Interviewer: The site's most distinctive residue is a glutamate, an acid at the edge of a largely hydrophobic helical surface. It belongs to a helix-turn-helix protein from an unclassified Pelotomaculum, and our binder is an antibody Fv.

The target, possibly one domain of the protein: MTVIELCRRAKGLSGVQLAKNLNLSRVVVSKIETGHKTWPRLRRDVSEALGVNEDVLFDETGRARVVPESELLKLLITKVN

The starting binder: VH: EVQLVESGGGLVQPGGSLRLSCAASGFTVSDYAMHWVRQAPGKGLEWVASISPSGGTTSYADSVKGRFTISADTSKNTAYLQMNSLRAEDTAVYYCARDLVKDFPSAGIFDYWGQGTLVTVSS VL: DIQMTQSPSSLSASVGDRVTITCRASQSTYNILAWYQQKPGKAPKLLIYSDDVLQSGVPSRFSGSRSGTDFTLTISSLQPEDFATYYCQQSSITRTGATFGQGTKVEIK

The two are predicted to dock like this:
């Protein structure tokens, strides 16, 4: 499960709700969450929608990051403050 | 600088009600998930309830669901636990605790705890 | 439902001893694990989170580790102030709530 999906689920958002918040189709949100390549404006919009830093959500190639929850927690602490 | 102070505990009869307060200082309550954890005398720790930042989502242990309500009041920087239909097995010290992560629904790890307030349910 | 089985339930040790407390999760590779210390009449204190990260102000004699579903708290050289009950705790970012182990009481001889 990608960090984007983990954070979306943590906020209690369905994929449809996230798509509505981003003004995107559900298919596009599914592609983002499953590791398809993204572009800079999209990454900023996802970051703002989830309230999580881009570096935590996406890797250096612009694809959804995958890490264990314990590692995600370490990233959230260092990136939030 | 971060402090949590519980109040409102006491002796109550079975079937009664009690409202606990958790006054926070050194941080803004709506920025963190807030939690209640209880400990029966001589027993271990049991999670009771959680509320997400800004109050969007609440969660409860099965043992208290339908009887307890967690809430927060940003203007008073205080979290609450409303306890109804109290039972003898609810007798415990009740702690409030702050979630570790700011501006996130919940990591479920508790970095600051209050001193606890004792609730005794006895006839 | 994740169950946390903590062992031993209690132990006695001398100052300077190496103490190891074990916690086993029933199933899951994605759990977040923490350790808490509780002294009599006091609130629990967070020692370790994310398996192995020391909370600020916690002495370096405390350490945590993970091997699969087995989690270990180690006190490398027990001090008189380490007399306490220790709890492991798991949580998940996607499941609200927390599950604690039953505790380990550490008594100083």
């Amino acid at each position: 499960m990608t960090v984007i999906e983990l954070c979306r689920r943590a906020k209690g958002l369905s994929g449809v709700q996230l798509a509505k918040n981003l003004n995107l189709s559900r298919v596009v949100v599914s592609k983002i969450e499953t590791g398809h390549k993204t572009w800079p404006r999209l990454r900023r919009d996802v970051s703002e929608a989830l309230g999580v830093n881009e570096d935590v959500l996406f890797d250096e190639t612009g694809r959804a990051r995958v890490v264990p929850e314990s590692e995600l927690l370490k990233l959230l602490i260092t990136k939030v403050n | 600088e971060v402090q949590l102070v519980e109040s409102g505990g006491g002796l109550v009869q079975p079937g009664g009600s009690l409202r606990l307060s958790c006054a926070a200082s050194g941080f803004t309550v709506s920025d963190y998930a807030m939690h209640w954890v209880r400990q029966a005398p001589g027993k271990g720790l049991e999670w009771v309830a959680s509320i997400s930042p800004s109050g969007g989502t609440t969660s409860y242990a099965d043992s208290v669901k339908g009887r307890f309500t967690i809430s927060a009041d940003t203007s008073k920087n205080t979290a609450y636990l409303q306890m109804n239909s109290l039972r003898a097995e609810d007798t415990a010290v009740y702690y409030c605790a702050r979630d570790l992560v700011k501006d996130f629904p919940s990591a479920g790890i508790f970095d600051y705890w209050g001193q606890g307030t004792l609730v005794t349910v006895s006839s | 439902d994740i169950q946390m089985t903590q062992s031993p339930s209690s132990l006695s040790a001398s100052v300077g001893d190496r103490v190891t407390i074990t916690c086993r999760a029933s199933q899951s590779t994605y759990n977040i694990l923490a350790w808490y210390q509780q002294k009599p009449g006091k609130a629990p204190k967070l020692l370790i989170y994310s398996d192995d990260v020391l909370q600020s102000g916690v002495p370096s004699r405390f350490s945590g580790s993970r091997s699969g579903t087995d989690f270990t708290l180690t006190i490398s050289s027990l001090q008189p102030e380490d007399f306490a009950t220790y709890y492991c705790q798991q949580s998940s970012i996607t499941r609200t709530g927390a599950t604690f182990g039953q505790g380990t009481k550490v008594e100083i001889k």

How do they meet?

Designer: All structures and binding effects here are computed, not measured. Numbering runs sequentially along each chain, and residues without a VH or VL label are the target's. That glutamate, Glu69, meets CDR-L1 and CDR-L3. CDR-L2 faces Ser70 and Lys74, while CDR-H3 covers Cys7, Ala10, Lys11, Leu73, Leu76 and Ile77.

Interviewer: Were the binder to carry VL S92L, in CDR-L3, how would it fare against the starting design?

Designer: Likely far worse. VL Ser92 hydrogen-bonds to Glu69, and with leucine no reliable binding pose emerges. Leucine presumably offers only greasy bulk where the acid had a hydroxyl partner. The starting design remains the running best.

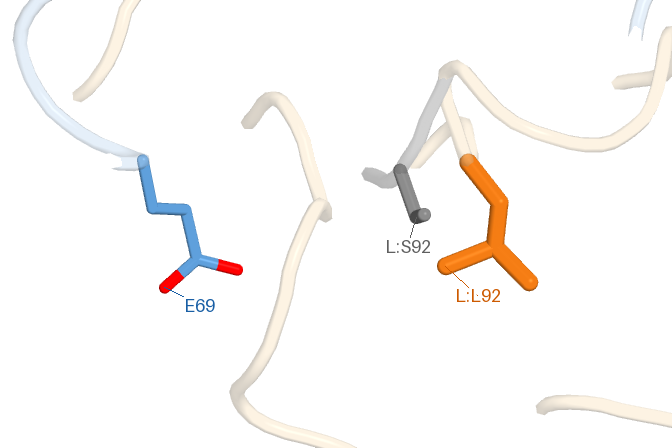
VL S92L beside Glu69, with the old side chain gray, the new one orange and target residues blue. These views use one predicted model apiece and draw its polar contacts as dashes; the text counts only contacts that most of the models share.

Interviewer: If we swap in VL T94I, in the same loop, does the binder hold on any differently?

Designer: Yes, it is predicted to hold on better. VL Thr94 touches Leu6, whereas isoleucine also reaches Met1, Arg9 and Ala10. A longer, nonpolar side chain probably covers this patch more fully. This becomes the running best.

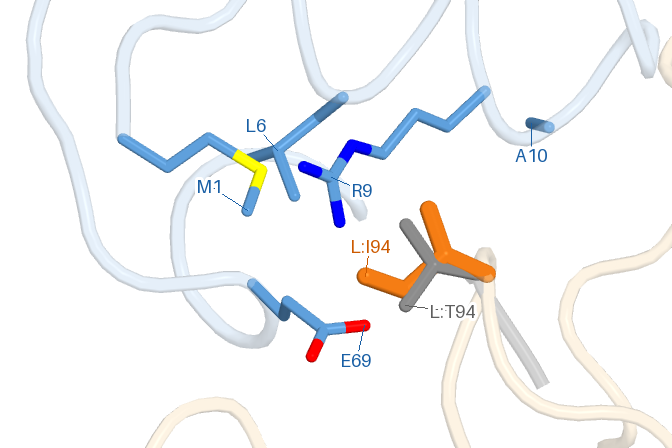
VL T94I with Met1, Leu6, Arg9, Ala10 and Glu69.

Interviewer: Does VL Y30N/I94T, changing CDR-L1 and restoring that threonine, make the association less stable?

Designer: Yes, the modelled association is less stable. VL Thr94 falls back to Leu6 alone, and VL Asn30 rests against Pro68 where the tyrosine lay against Glu69. Undoing the previous gain could explain the drop, so the asparagine's effect is unclear. We keep neither mutation.

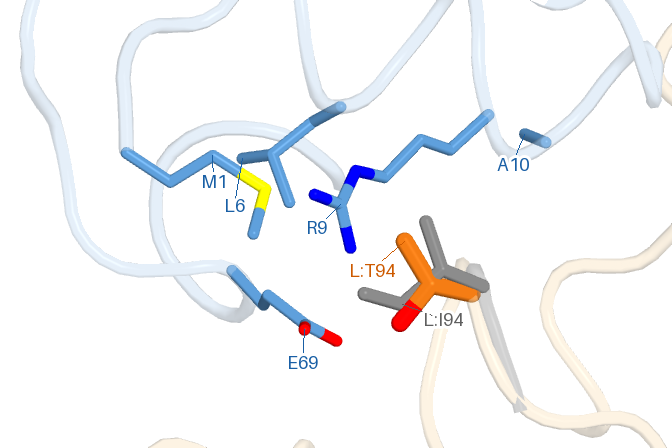
VL I94T with Met1, Leu6, Arg9, Ala10 and Glu69.

Interviewer: What happens to binding if we go with VH F104I, in CDR-H3, plus VL S92A?

Designer: Predicted binding gets much weaker, and the pair is dropped. In the running best, VH Phe104 nestles among Cys7, Ala10, Val52 and Leu76. The variant gives up both that ring and the hydroxyl bonded to Glu69, and finds no convincing pose. Either loss could be responsible.

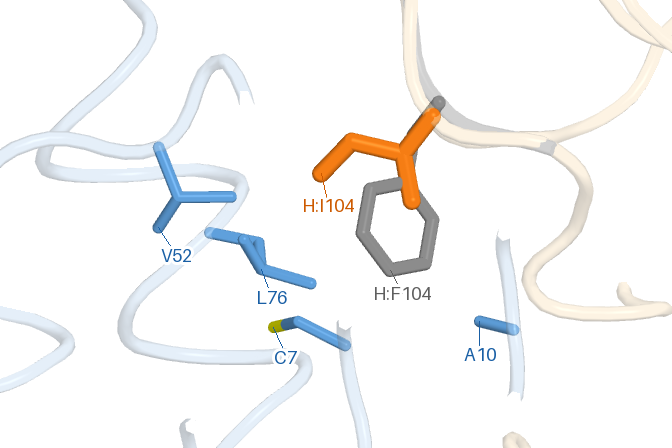
VH F104I, laid onto the earlier design's pose, with Cys7, Ala10, Val52 and Leu76.

Interviewer: Can you tell me whether VH V101A/F104M, both in CDR-H3, improves or worsens binding?

Designer: It worsens the prediction greatly, again leaving no trustworthy pose. VH Val101 only grazes Leu73, Leu76 and Ile77, so I suspect the exchange of a rigid ring for flexible methionine, though the trial cannot separate the two. The running best stands.

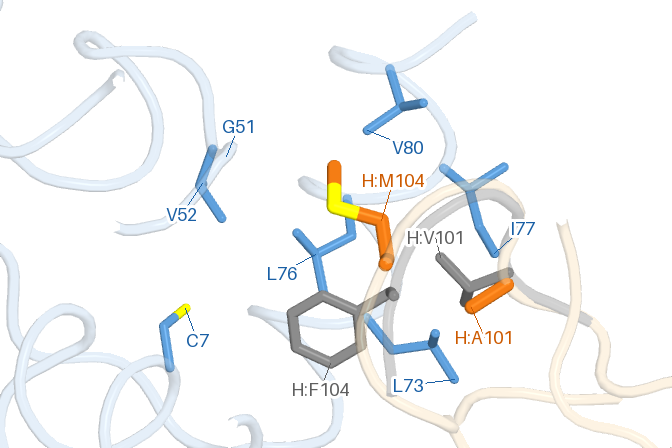
VH V101A/F104M, laid onto the earlier design's pose, near Cys7, Val52, Leu73, Leu76 and Ile77.

Interviewer: Is VL I94P tolerated without loss of affinity?

Designer: No, predicted affinity falls sharply, and the binder cannot be placed with confidence. Proline lacks the reach that takes isoleucine to Met1, Arg9 and Ala10. It also constrains the backbone beside VL Ile93, whose main chain bonds to Glu69, which may explain such a severe loss. Isoleucine stays.

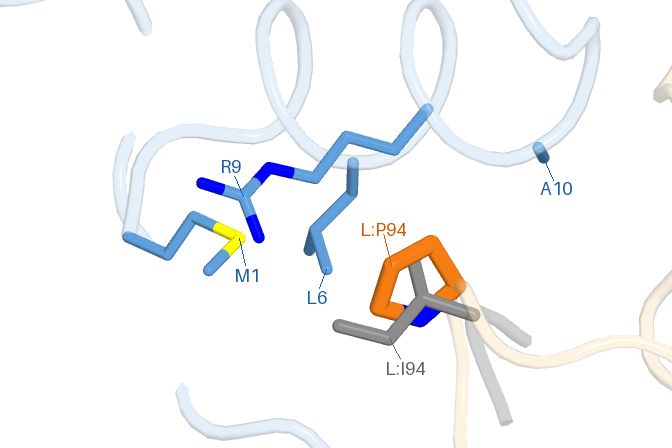
VL I94P with Met1, Leu6, Arg9 and Ala10.

Interviewer: Were the binder to carry VL V53W, in CDR-L2, how would it compare with the running best?

Designer: Likely far better. Valine touches Lys74, and tryptophan extends that contact to Thr78. Its broad ring plausibly suits the lysine's long hydrocarbon stem. Elsewhere, VL Tyr30 picks up Pro68, while VH Phe104 loses Ala10, VL Tyr49 loses Ile77, and VL Ile93 stops packing against Glu69. We carry the tryptophan forward.

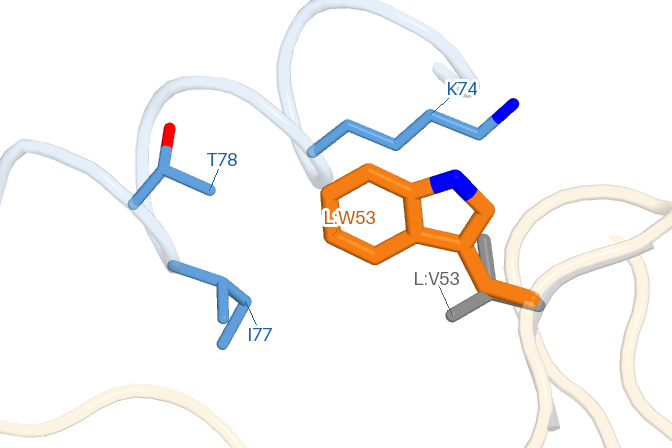
VL V53W with Lys74, Ile77 and Thr78.

Interviewer: If we swap in VH D103N, in CDR-H3, with the framework mutation VL Y49F, does the hold change?

Designer: Not really; the prediction is about the same. VH residue 103 merely brushes Gly51 either way, and VL Phe49 lies against Leu73 just as tyrosine does. Neither the charge nor the hydroxyl seems essential, so the running best is unchanged.

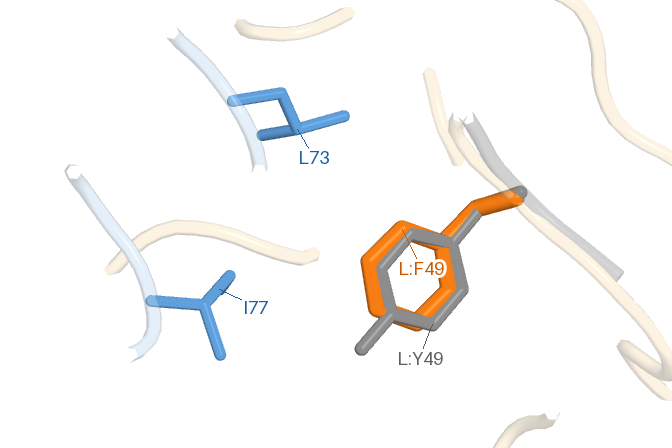
VL Y49F with Leu73 and Ile77.

Interviewer: Does VH F104Y together with VL Y49F make the association less stable?

Designer: Yes, it is computed to be far less stable. VH Tyr104 leaves Cys7, Val52 and Leu76 for Lys11, and VH Pro105 loses Ala10 and Lys11. VL Phe49 shifts from Leu73 to Ile77. Since VL Y49F looked harmless in the previous pairing, the likelier cause is the new hydroxyl, which would be costly to bury in a nonpolar pocket. Both are discarded.

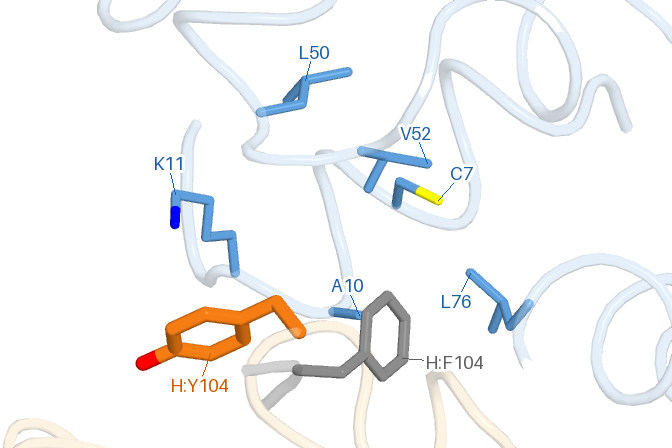
VH F104Y with Cys7, Ala10, Lys11, Val52 and Leu76.

Interviewer: What happens if we go with VH D103N and VL Y30D?

Designer: Predicted binding improves, giving a new running best with both. VL Asp30 keeps the tyrosine's contacts with Pro68 and Glu69 and adds a hydrogen bond to the Glu69 backbone. That bond may outweigh the repulsion between neighboring acids. VH Asn103 still only skims Gly51, but neither mutation is tested alone, so the credit is uncertain.

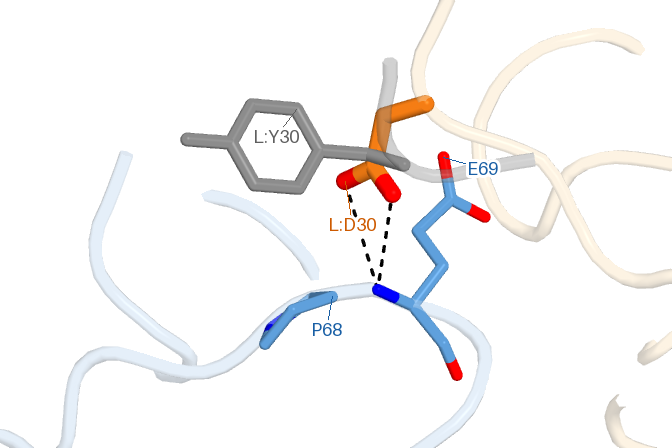
VL Y30D with Pro68 and Glu69.

Interviewer: Does VL S50Y, in CDR-L2, improve or worsen binding?

Designer: It worsens predicted binding severely, with no dependable pose. VL Ser50 tucks against Ser70 and Lys74 and hydrogen-bonds to the Ser70 backbone. Tyrosine has a hydroxyl too, but on a ring that is probably too big for the gap. We keep serine.

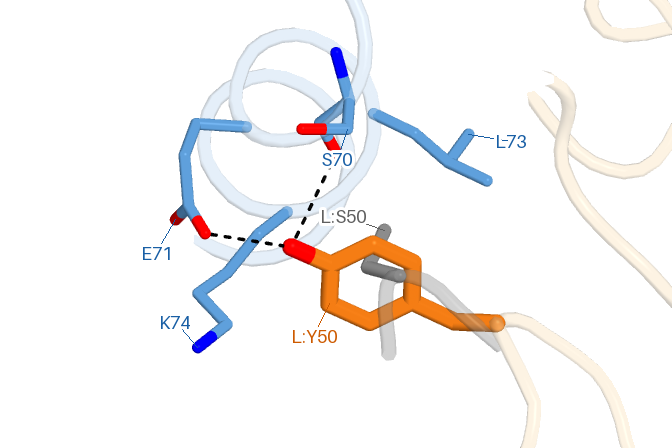
VL S50Y with Ser70, Glu71, Leu73 and Lys74.

Interviewer: Is VH L100W, in CDR-H3, tolerated without loss of affinity?

Designer: No, a large loss is predicted. Leucine spans Leu73 and Ile77, whereas tryptophan keeps only Ile77. VL Asp30 also loses its contact with Glu69, hydrogen bond included, suggesting that the extra bulk shifts the whole binder. Leucine stays.

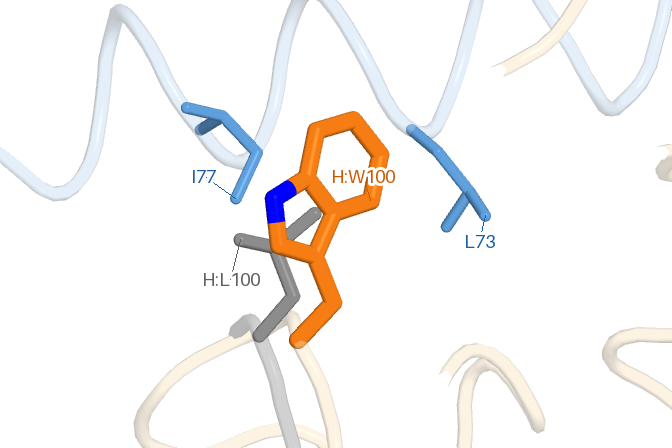
VH L100W with Leu73 and Ile77.

Interviewer: Were the present running best to carry VL S92L, how would it fare?

Designer: Likely far worse. There is a pose this time, but leucine hardly reaches Glu69, and the serine's hydrogen bond is gone. VL Ile32 also loses Glu69, and VH Pro105 loses Lys11. New hydrophobic contacts with Leu73, Leu76 and Ile77 apparently cannot compensate, so we keep serine.

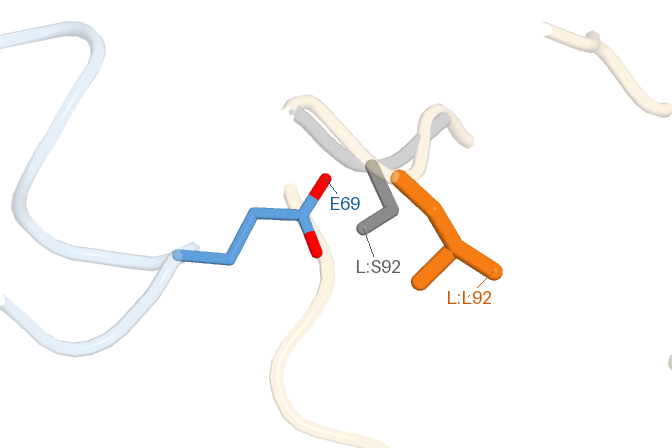
VL S92L near Glu69, with the old binder laid onto the new pose.

Interviewer: If we swap in VH V101I with VL S50R, does the binder hold on any differently?

Designer: Yes, in the prediction it loses hold badly and finds no credible pose. Isoleucine is a modest change at a marginal contact. Arginine puts a long, positive side chain into the serine's place beside Ser70 and Lys74, making it the likelier, though unproven, cause. Neither is kept.

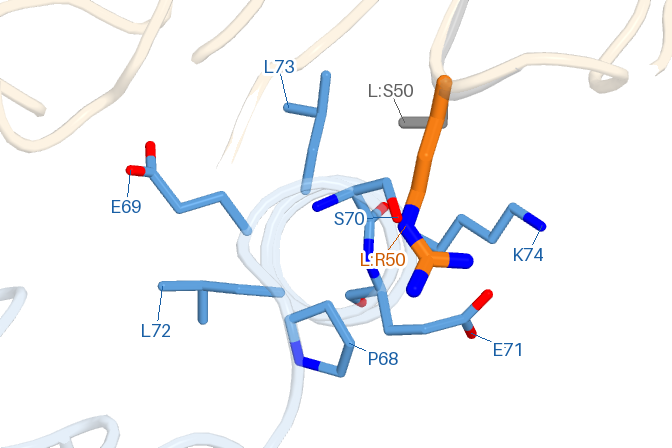
VL S50R, laid onto the earlier design's pose, with Glu69, Ser70, Leu73 and Lys74.

Interviewer: Does VL Y49M/S50H make the association less stable?

Designer: Yes, the modelled association is much less stable. VL Met49 still meets Leu73, but VL His50 scarcely touches Ser70, losing the backbone bond and the Lys74 contact. VL Asp30 comes away from Glu69 too. Poor fit of the histidine would agree with the tyrosine result, although methionine may contribute. The running best stands.

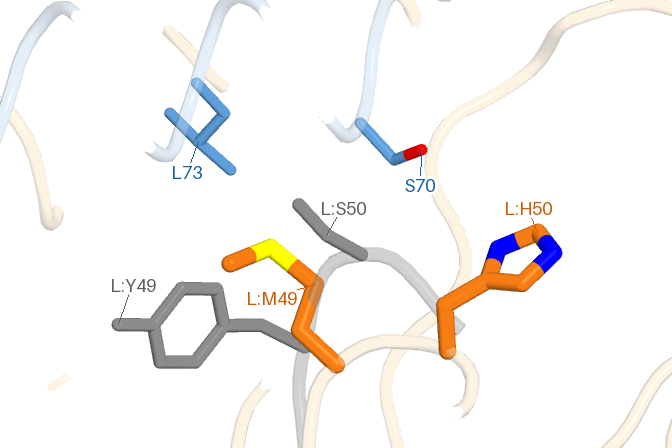
VL Y49M/S50H with Ser70 and Leu73, the old binder laid onto the new pose.

Interviewer: What happens with VL N31L/G97P, in CDR-L1 and CDR-L3 respectively?

Designer: Predicted binding improves, and both join the running best. The contacts explain little. VL Asn31 grazes Glu69 and Ser70, leucine grazes only Ser70, and VL residue 97 has no lasting target contact either way. VL Ile93 does gain Ala10. Proline might stiffen CDR-L3, but that is conjecture.

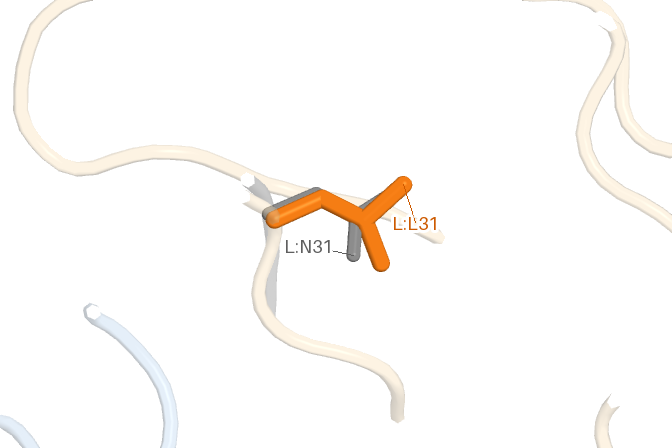
VL N31L, with no target residue close enough to be drawn.

Interviewer: Can you tell me whether VH F104W with VL S50G improves or worsens binding?

Designer: It worsens the prediction. VH Trp104 keeps Cys7, Val52 and Leu76 and adds Ala10 and Lys11. VL Gly50 gives up the serine's bond to Ser70 and bonds to Lys74 through its own backbone, while VL Asp51 picks up Ser70. VL Ile93 trades Leu6 and Ala10 for Leu72, and VL Tyr49 trades Leu73 for Ile77. Either mutation could drive the loss, and neither is kept.

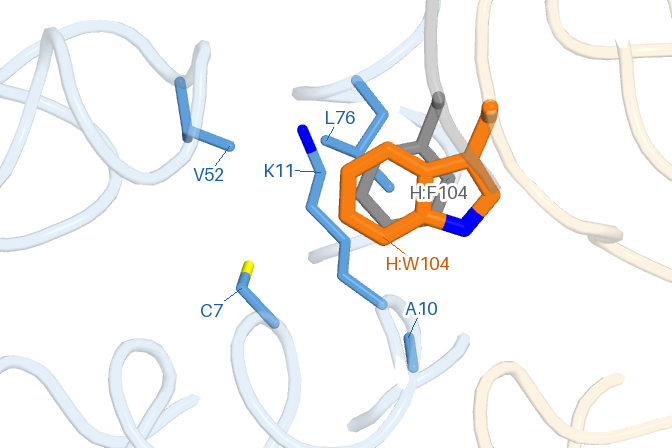
VH F104W with Cys7, Ala10, Lys11, Val52 and Leu76.

Interviewer: Which design comes out best overall?

Designer: The one carrying VH D103N and VL Y30D/N31L/V53W/T94I/G97P. It is predicted to bind far better than the start, with a confidently modelled interface.

Its sequence: VH: EVQLVESGGGLVQPGGSLRLSCAASGFTVSDYAMHWVRQAPGKGLEWVASISPSGGTTSYADSVKGRFTISADTSKNTAYLQMNSLRAEDTAVYYCARDLVKNFPSAGIFDYWGQGTLVTVSS VL: DIQMTQSPSSLSASVGDRVTITCRASQSTDLILAWYQQKPGKAPKLLIYSDDWLQSGVPSRFSGSRSGTDFTLTISSLQPEDFATYYCQQSSIIRTPATFGQGTKVEIK

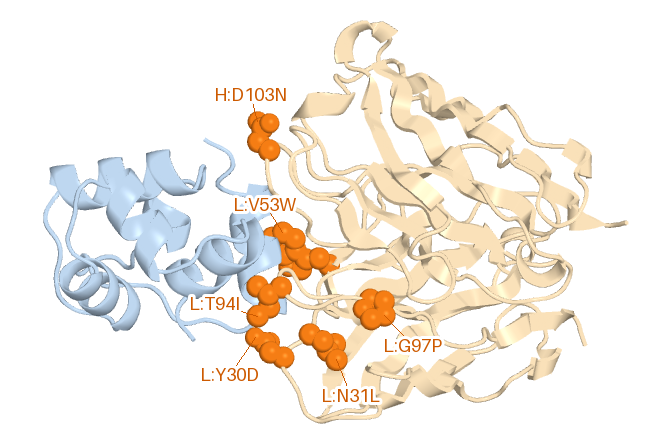
The whole final complex, with the target pale blue, the binder pale orange and side chains that differ from the start as orange spheres.

Interviewer: So what does this target want from a binder?

Designer: The predictions favor small polar partners around Glu69 and Ser70. VL Ser92 bonds to Glu69, supported by VL Asp30 and the VL Ile93 backbone, and VL Ser50 bonds to the Ser70 backbone. Lys74 takes a salt bridge from VL Asp52.

On the nonpolar surfaces, they favor phenylalanine at VH 104 against Cys7, Val52 and Leu76, and leucine at VH 100 across Leu73 and Ile77. The clearest gains come from longer or broader hydrophobic side chains: isoleucine at VL 94 over the first helix, and tryptophan at VL 53 over Lys74 and Thr78.

They argue against bulk at VL 50, leucine at VL 92, proline at VL 94 and tryptophan at VH 100. Every design replacing VH Phe104 also fares worse, though always with a second mutation present. Added size appears to pay only where there is room for it and the hydrogen bonds to Glu69 and Ser70 survive.